The target is a bacterial PRC-barrel domain-containing protein.

Target sequence: MYLSLKTLKNLPVVTKNGQFLGKIREIEMEAETQNISRYFVASNQMVKRLTSKELIIAAVQVLSIDNEKMVVEDNLVKEEEMIKQAAAI

Starting nanobody, numbered sequentially along the chain: QVQLQESGGGLVQAGGSLRLSCAASAAISSIFYVGWYRQAPGKERAAAAAALSNSTEFAADSVKGRFTISRDNAKNTVYLQMNSLKPEDTAVYYCAATLPSDMDQMYWGQGTQVTVSS

This is the structural model for those sequences.
């Protein structure tokens, strides 16, 4: 299966348990291998007070992807939030 | 912009069944994602079952085979059929939805209590 960038941008992201995380905004590709390394997801989490919230999903955390959705592991939101906040300095 | 109202909660014996309803103020045929979340006392709210508009369904491992999500477009209502209920299913159940044009915003109902006695 091949997925175009047009398809990937705005693709909904859901955890295995069915939690809606948001949609893919951007991807990061490692230039040497041309593999996708990370996905940048616009978060719609219940944490409404954080204005620039972005979820970073490593490719290894993705369970499946097709032309309608990306399914990821559970529990990754809290870890990615902490890592992003620490890196913003 | 979308109002959601849950109903159908209550007290039920273990092994019993309940059907929760989520009435939407907008046509559910225009809703992209609908999910049922639950929050037990002292725990964080967690997804239990969900569906996308293309009929893709999700369920937490703890409820697979027991919970079924469905919809009735004519009534603008989403259902959660809960069978073989266990005491650990005791929680406040919330309906949540997103629109295709604004997947950055999740709309929530106020919740309905489900209590499963042993």
């Amino acid at each position: 299966m091949y997925l175009s960038l047009k398809t990937l941008k705005n693709l909904p992201v859901v955890t295995k348990n069915g939690q809606f995380l948001g949609k893919i905004r951007e991807i990061e590709m490692e230039a040497e291998t041309q593999n996708i390394s990370r996905y940048f997801v616009a978060s719609n989490q219940m944490v409404k007070r954080l204005t620039s919230k972005e979820l970073i999903i490593a490719a290894v955390q993705v369970l499946s992807i097709d032309n309608e959705k990306m399914v990821v592991e559970d529990n990754l939101v809290k870890e990615e939030e902490m890592i992003k906040q620490a890196a913003a300095i | 912009q979308v109002q959601l109202q849950e109903s159908g909660g209550g007290l039920v014996q273990a092994g019993g069944s309940l059907r929760l309803s989520c009435a939407a103020s907008a046509a559910i045929s225009s809703i992209f994602y609908v999910g049922w979340y639950r929050q037990a006392p002292g725990k964080e709210r967690a997804a239990a079952a969900a569906a996308l508009s293309n009929s893709t369904e999700f369920a937490a491992d703890s409820v697979k085979g027991r919970f079924t999500i469905s919809r009735d477009n004519a009534k603008n209502t989403v259902y959660l059929q809960m069978n073989s209920l266990k005491p650990e299913d005791t929680a406040v159940y919330y309906c949540a939805a997103t629109l295709p044009s604004d997947m950055d915003q999740m709309y929530w109902g106020q919740g309905t209590q489900v209590t499963v006695s042993s």

All structures and outcomes here come from computation, not from measurement.

The first mutant carries F58L, in CDR2, and is predicted to perform on par with the starting design. The binder's Phe58 lies against Val14, Gly18 and Val71 of the target. Leucine keeps Val14 and Gly18 but lets go of Val71, while the binder's Tyr33 and Met103 pick up contacts nearby. A smaller hydrophobic group seems able to stand in for the ring, but with no gain the starting design remains the current lead.

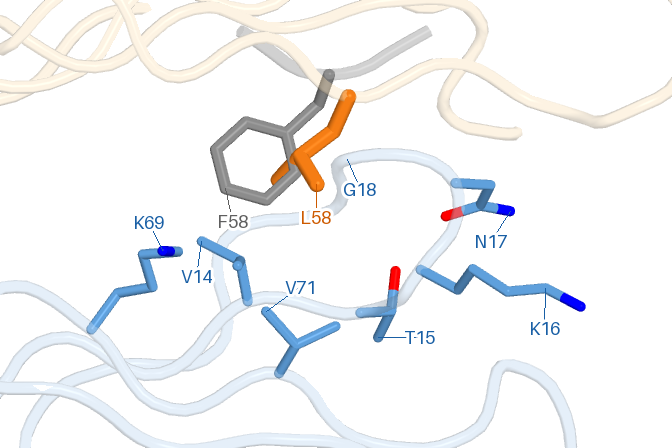
F58L beside target Val14, Gly18 and Val71, with the old side chain gray, the new one orange and the target's residues blue. Only one of the repeated predictions is pictured each time, with dashes for its possible hydrogen bonds; only those that persist from model to model count as bonds in the text.

With T98V, in CDR3, predicted binding outperforms the current lead. Threonine and valine both rest against the target's Phe20, so the partner is unchanged. The two are nearly the same shape, but valine has a methyl where threonine has a hydroxyl, and a fully nonpolar surface probably suits the phenyl ring better. This mutant becomes the current lead.

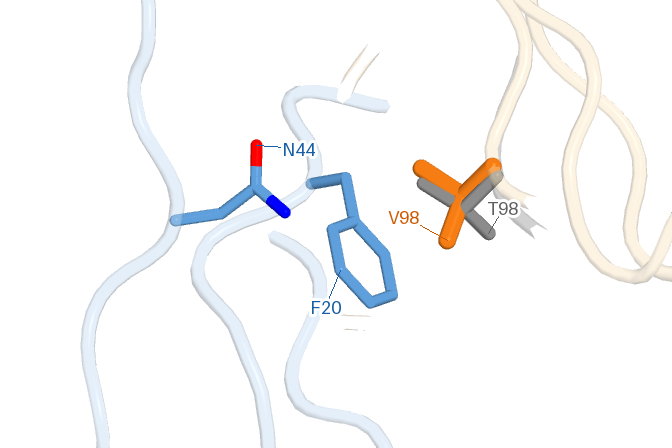
T98V with target Phe20 and Asn44.

The binder is next altered by A59L, in CDR2, and its modelled grip stays as it was. Alanine and leucine alike only graze the target's Lys16 and Asn17, so the added bulk finds little to do. Contacts elsewhere come and go with no net benefit, and Ala59 stays.

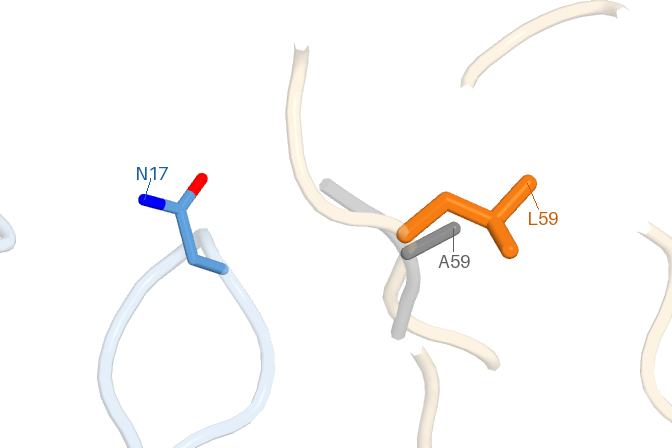
A59L with target Asn17.

Here Y33G, in CDR1, sharply lowers predicted binding. The binder's Tyr33 hydrogen-bonds to the backbone of target Gly18 and leans against Phe20. Glycine removes the whole side chain and makes the loop more flexible. The mutant cannot be placed reliably on the target, which suggests that the tyrosine is an anchor, and the swap is dropped.

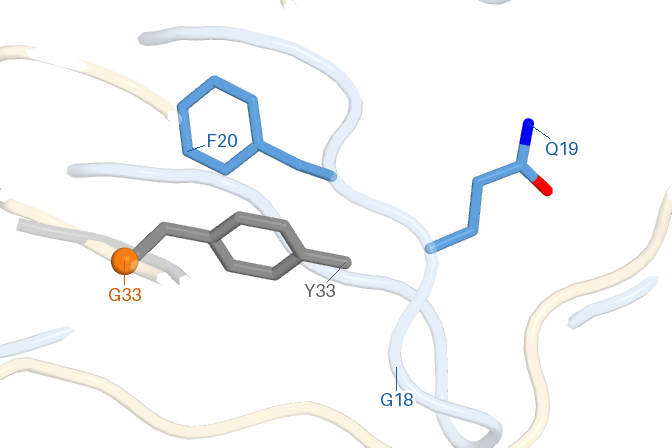
Y33G laid onto the earlier design's pose, with target Gly18, Gln19 and Phe20.

Once N54L is introduced in CDR2, the design is expected to be a weaker binder. Asn54 touches the target's Glu68 and hydrogen-bonds to it, whereas leucine keeps only the touch. Farther off, the binder's Ala47 loses target Asn17, and its Asp61 loses a salt bridge to target Lys16. A greasy side chain beside a carboxylate may be the trouble, and Asn54 is kept.

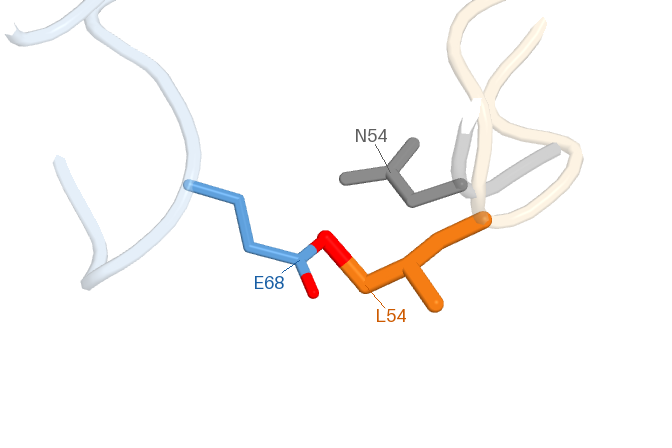
N54L with target Glu68.

Against the target, the CDR3 mutant Q105N is predicted to perform much like the current lead. The binder's Gln105 only brushes target Asn44 and Gln45, and the shorter asparagine brushes Gln45 alone. Little seems to depend on the reach of this amide, so the lead is unchanged.

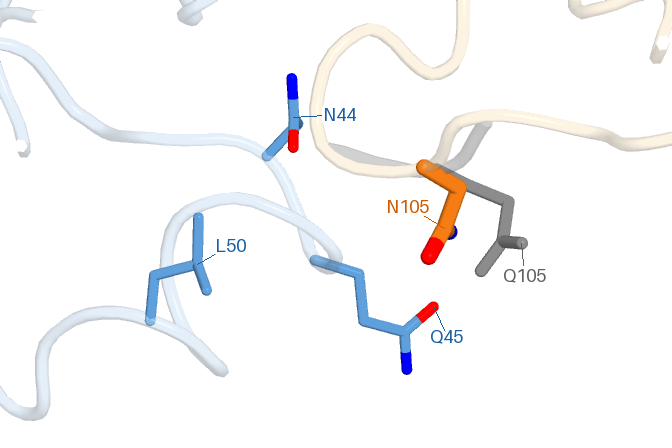
Q105N with target Asn44, Gln45 and Leu50.

The Y33L mutant's computed binding falls far below that of the current lead, and no dependable bound structure emerges. Leucine is hydrophobic, but it has neither a flat ring to set against target Phe20 nor a hydroxyl to offer the Gly18 backbone. Nonpolar bulk alone apparently cannot replace Tyr33, which stays.

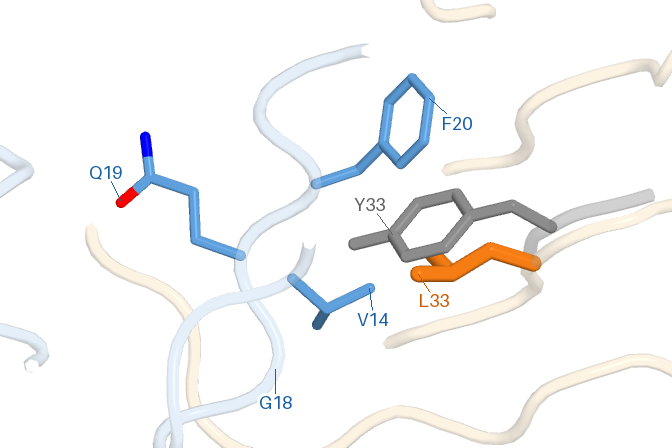
Y33L with target Val14, Gly18, Gln19 and Phe20.

Altering the binder by F58Y loosens its predicted grip. Tyrosine keeps phenylalanine's contacts with target Val14, Gly18 and Val71 and also reaches Lys16. Some contacts appear elsewhere, but the binder's Asp61 loses its salt bridge to that same Lys16, and its Ala47 and Thr56 lose target Asn17 and Lys69. The added hydroxyl may crowd a snug site and shift its neighbors. The swap is not kept.

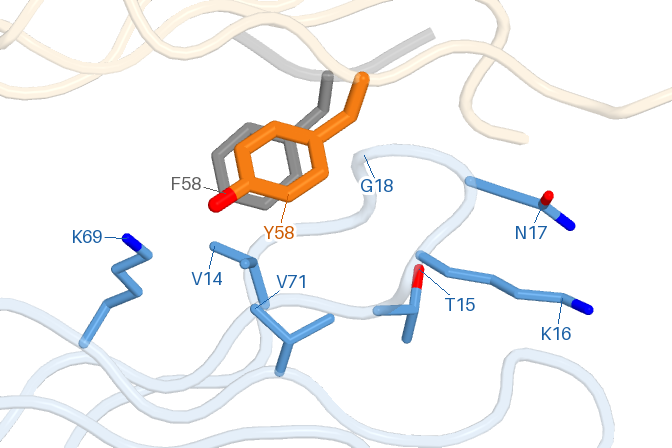
F58Y with target Val14, Lys16, Gly18 and Val71.

The swap A59V keeps predicted binding steady. Like alanine and leucine, valine only skims the target's Lys16 and Asn17. The binder's Ala60 and Asp61 gain contact with Asn17 as its Ala47 loses it. Position 59 looks peripheral, and the current lead stands.

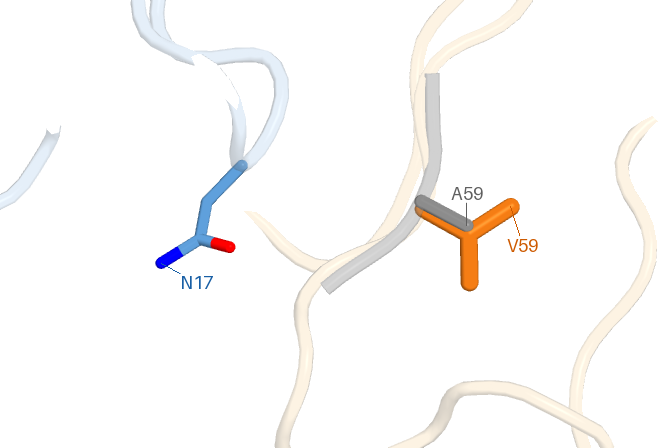
A59V with target Asn17.

With M106K in CDR3, the design becomes a far weaker binder in the prediction. Met106 lies against the target's Phe20, while the lysine mutant settles into no trustworthy arrangement. Lysine is about as long as methionine but ends in a charge, which is probably costly to bury beside a phenyl ring. The swap is discarded.

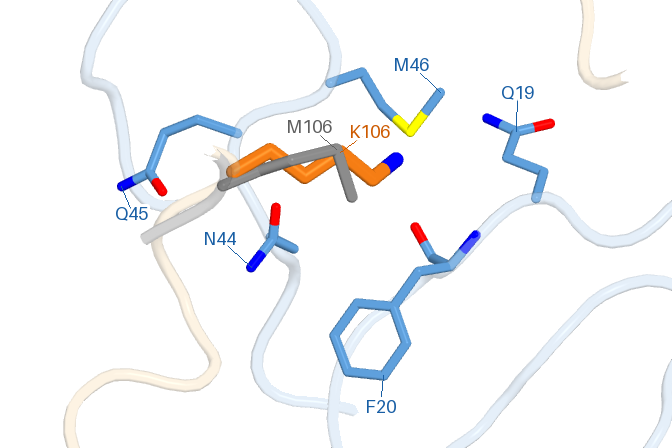
M106K laid onto the earlier design's pose, with target Phe20, Asn44, Gln45 and Met46.

At the same position, M106G is predicted to perform better than the current lead. Glycine gives up methionine's contact with target Phe20 and only lightly meets Asn44, Gln45 and Met46. The gains come from its neighbors in the binder: Asp104 forms a backbone-to-backbone hydrogen bond with target Gln45, Gln105 makes a backbone hydrogen bond with Asn44, and Met103 reaches Pro12.

Removing the side chain plausibly lets CDR3 settle closer to this target loop. It also suggests that lysine's problem was what it added, since methionine itself is dispensable. The mutant, carrying T98V and M106G, becomes the current lead.

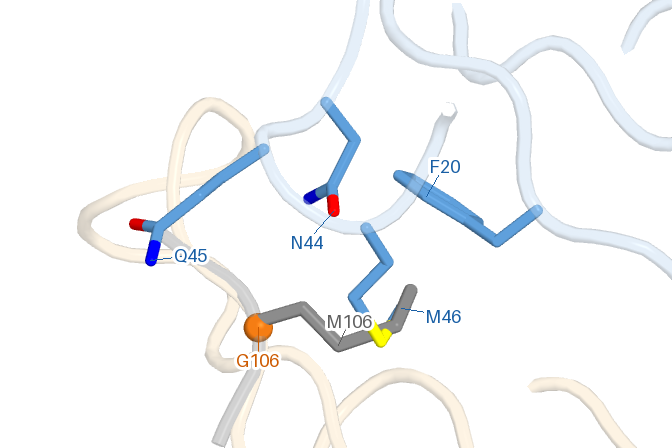
M106G with target Phe20, Asn44, Gln45 and Met46.

Tried on this background, F58L gives modelled binding that parallels the current lead. The binder's Phe58 here touches target Val14, Gly18, Lys69 and Val71, and leucine keeps all but Lys69. As before, the binder's Tyr33 gains contact with target Val14 and a hydrogen bond to the Phe20 backbone, perhaps compensating for the smaller side chain. Phe58 is retained.

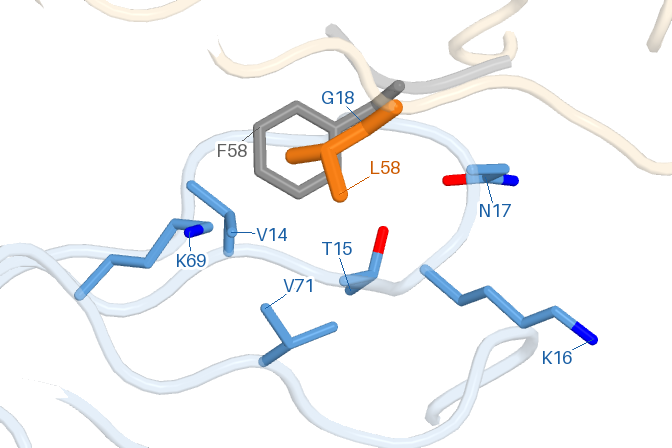
F58L with target Val14, Gly18, Lys69 and Val71.

The binder is then altered by N54G, which leaves its predicted grip as it was. In the current lead Asn54 has no persistent contact with the target, and glycine has none either. The earlier hydrogen bond to target Glu68 therefore looks optional, and leucine's penalty may have come more from its greasy bulk than from losing that bond. Asn54 stays.

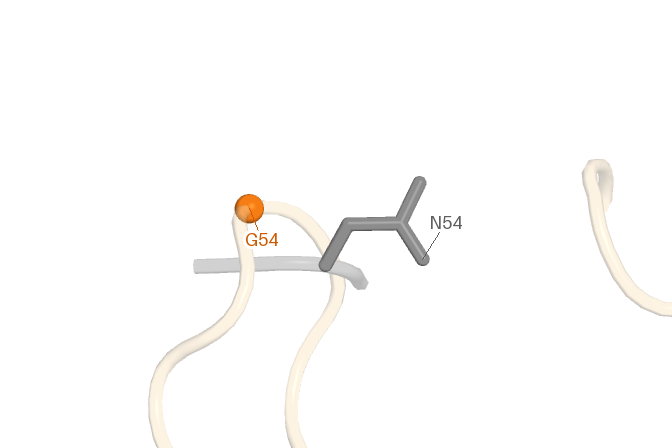
N54G, with no target residue close enough to be drawn.

Here Y33N greatly lowers computed binding, leaving the mutant without a convincing placement. Asparagine can form hydrogen bonds, but it is probably too short to reach the target's Gly18 backbone as tyrosine does, and it offers Phe20 little nonpolar surface. Polarity alone seems no substitute, so the swap is dropped.

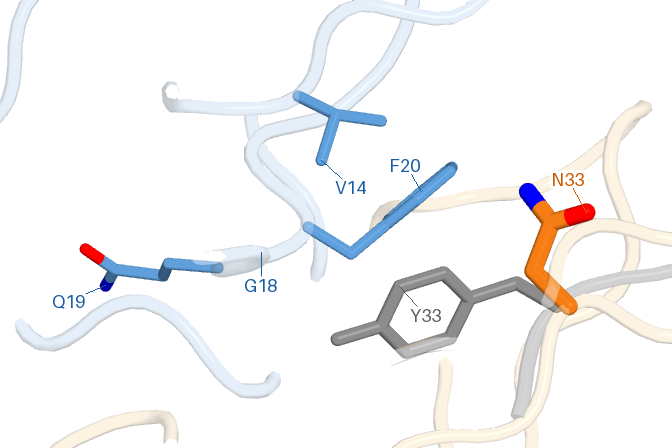
Y33N laid onto the earlier design's pose, with target Val14, Gly18, Gln19 and Phe20.

Once D104A is introduced in CDR3, the design is predicted to be neither a tighter nor a weaker binder. Aspartate and alanine make the same backbone-to-backbone hydrogen bond with the target's Gln45. That bond needs no side chain, which likely explains why losing the charge matters so little. The lead keeps Asp104.

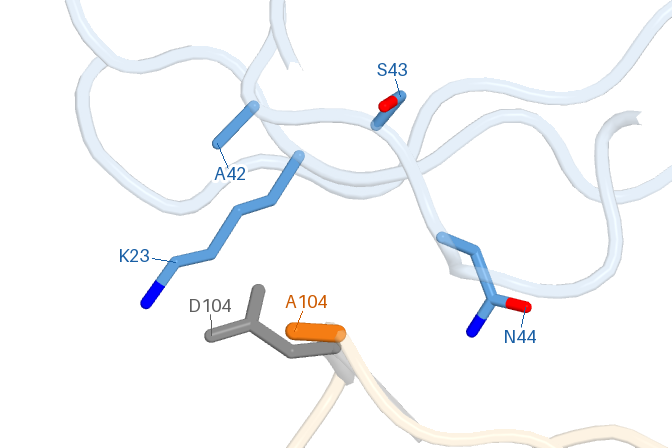
D104A with target Lys23, Ala42, Ser43 and Asn44.

Against the target, the CDR1 mutant F32L is expected to perform better than the current lead. Leucine keeps phenylalanine's contacts with target Pro12 and Phe20. Meanwhile, the binder's Tyr33 now also rests against target Gly18, and its Met103 extends to Asn10. The smaller side chain may cover the same hydrophobic patch while letting its neighbors sit closer. F32L joins T98V and M106G in the current lead.

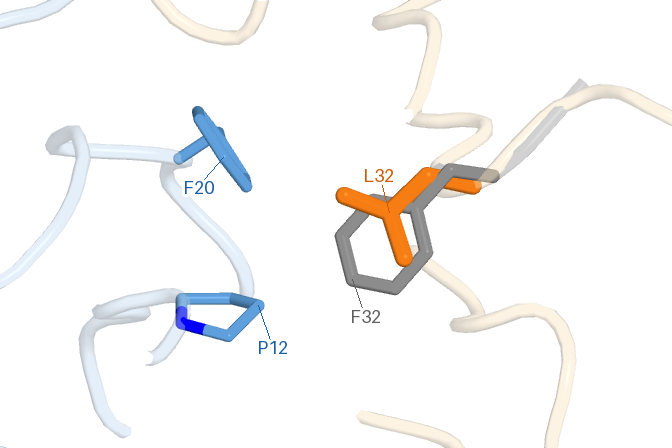
F32L with target Pro12 and Phe20.

The Y33I mutant's predicted binding underperforms the current lead by a wide margin, and its position on the target is uncertain. Tyr33 now lies against both target Gly18 and Phe20 while keeping its hydrogen bond to the Gly18 backbone. Isoleucine is shorter, branched and without a hydroxyl, so it presumably cannot do both jobs. Tyrosine stays.

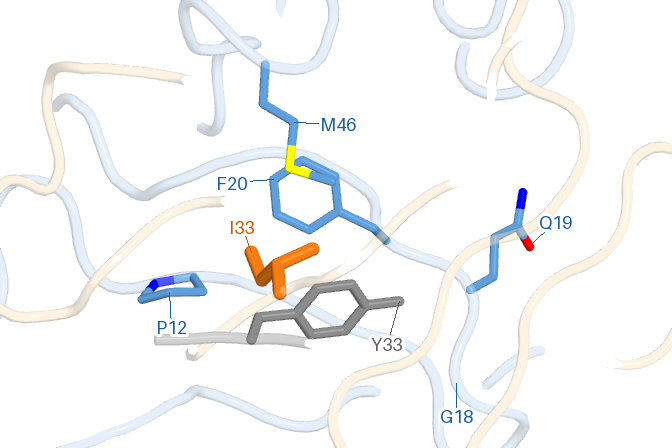
Y33I with target Pro12, Gly18, Gln19 and Phe20.

Changing the binder by F58W loosens its modelled grip severely. Phe58 fits against target Val14, Gly18 and Val71, but no reliable complex is found with tryptophan. Since leucine is tolerated, tyrosine hurts and tryptophan hurts more, the site probably has little room beyond a phenyl ring. The swap is not kept.

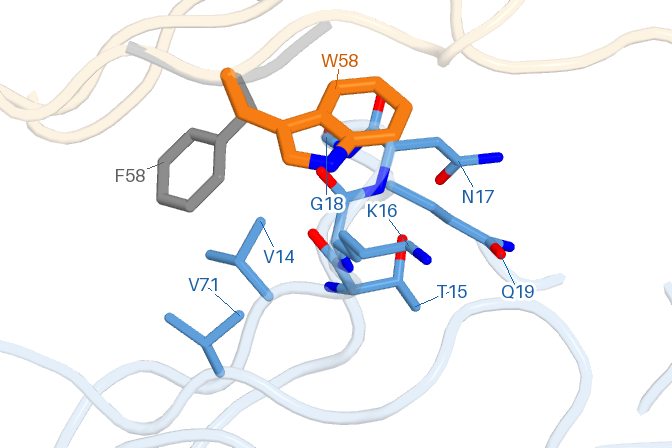
F58W laid onto the earlier design's pose, with target Val14, Gly18 and Val71.

The best design overall carries F32L, T98V and M106G. It is predicted to bind far better than the starting nanobody, and its interface is modelled with confidence.

Final sequence: QVQLQESGGGLVQAGGSLRLSCAASAAISSILYVGWYRQAPGKERAAAAAALSNSTEFAADSVKGRFTISRDNAKNTVYLQMNSLKPEDTAVYYCAAVLPSDMDQGYWGQGTQVTVSS

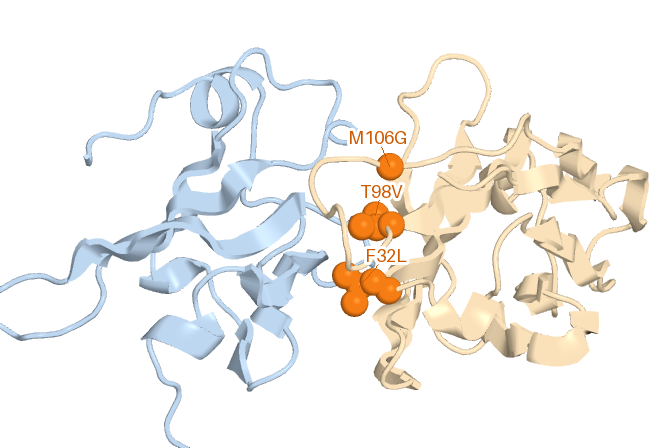
The final complex, with the target pale blue, the binder pale orange and the side chains that differ from the start as orange spheres.

The predictions favor a binder built around the target's Gly18 to Phe20 stretch. The binder's Tyr33 is central, combining a ring against Phe20 with a hydrogen bond to the Gly18 backbone, and glycine, leucine, isoleucine and asparagine are all heavily disfavored in its place. Around Phe20, compact nonpolar side chains do best: leucine at binder position 32 and valine at 98. Binder Met103 and the framework residues Tyr37 and Ala47 also meet this stretch in the model, though they were never varied.

Along the target's Asn44 to Met46 loop, the predictions favor a close approach by the CDR3 backbone. Glycine at binder position 106 suits this, and in the final design it makes its own backbone hydrogen bond with Gln45. The patch at target Val14, Gly18 and Val71 prefers a medium-sized hydrophobic residue at binder position 58, either phenylalanine or leucine.

Binder positions 59, 104 and 105 tolerate the swaps tried but gain nothing from them, as does position 54 with glycine. The choices predicted to cost binding are replacing Tyr33, enlarging position 58 to tyrosine or tryptophan, putting lysine at 106, and setting leucine at 54 beside the target's Glu68.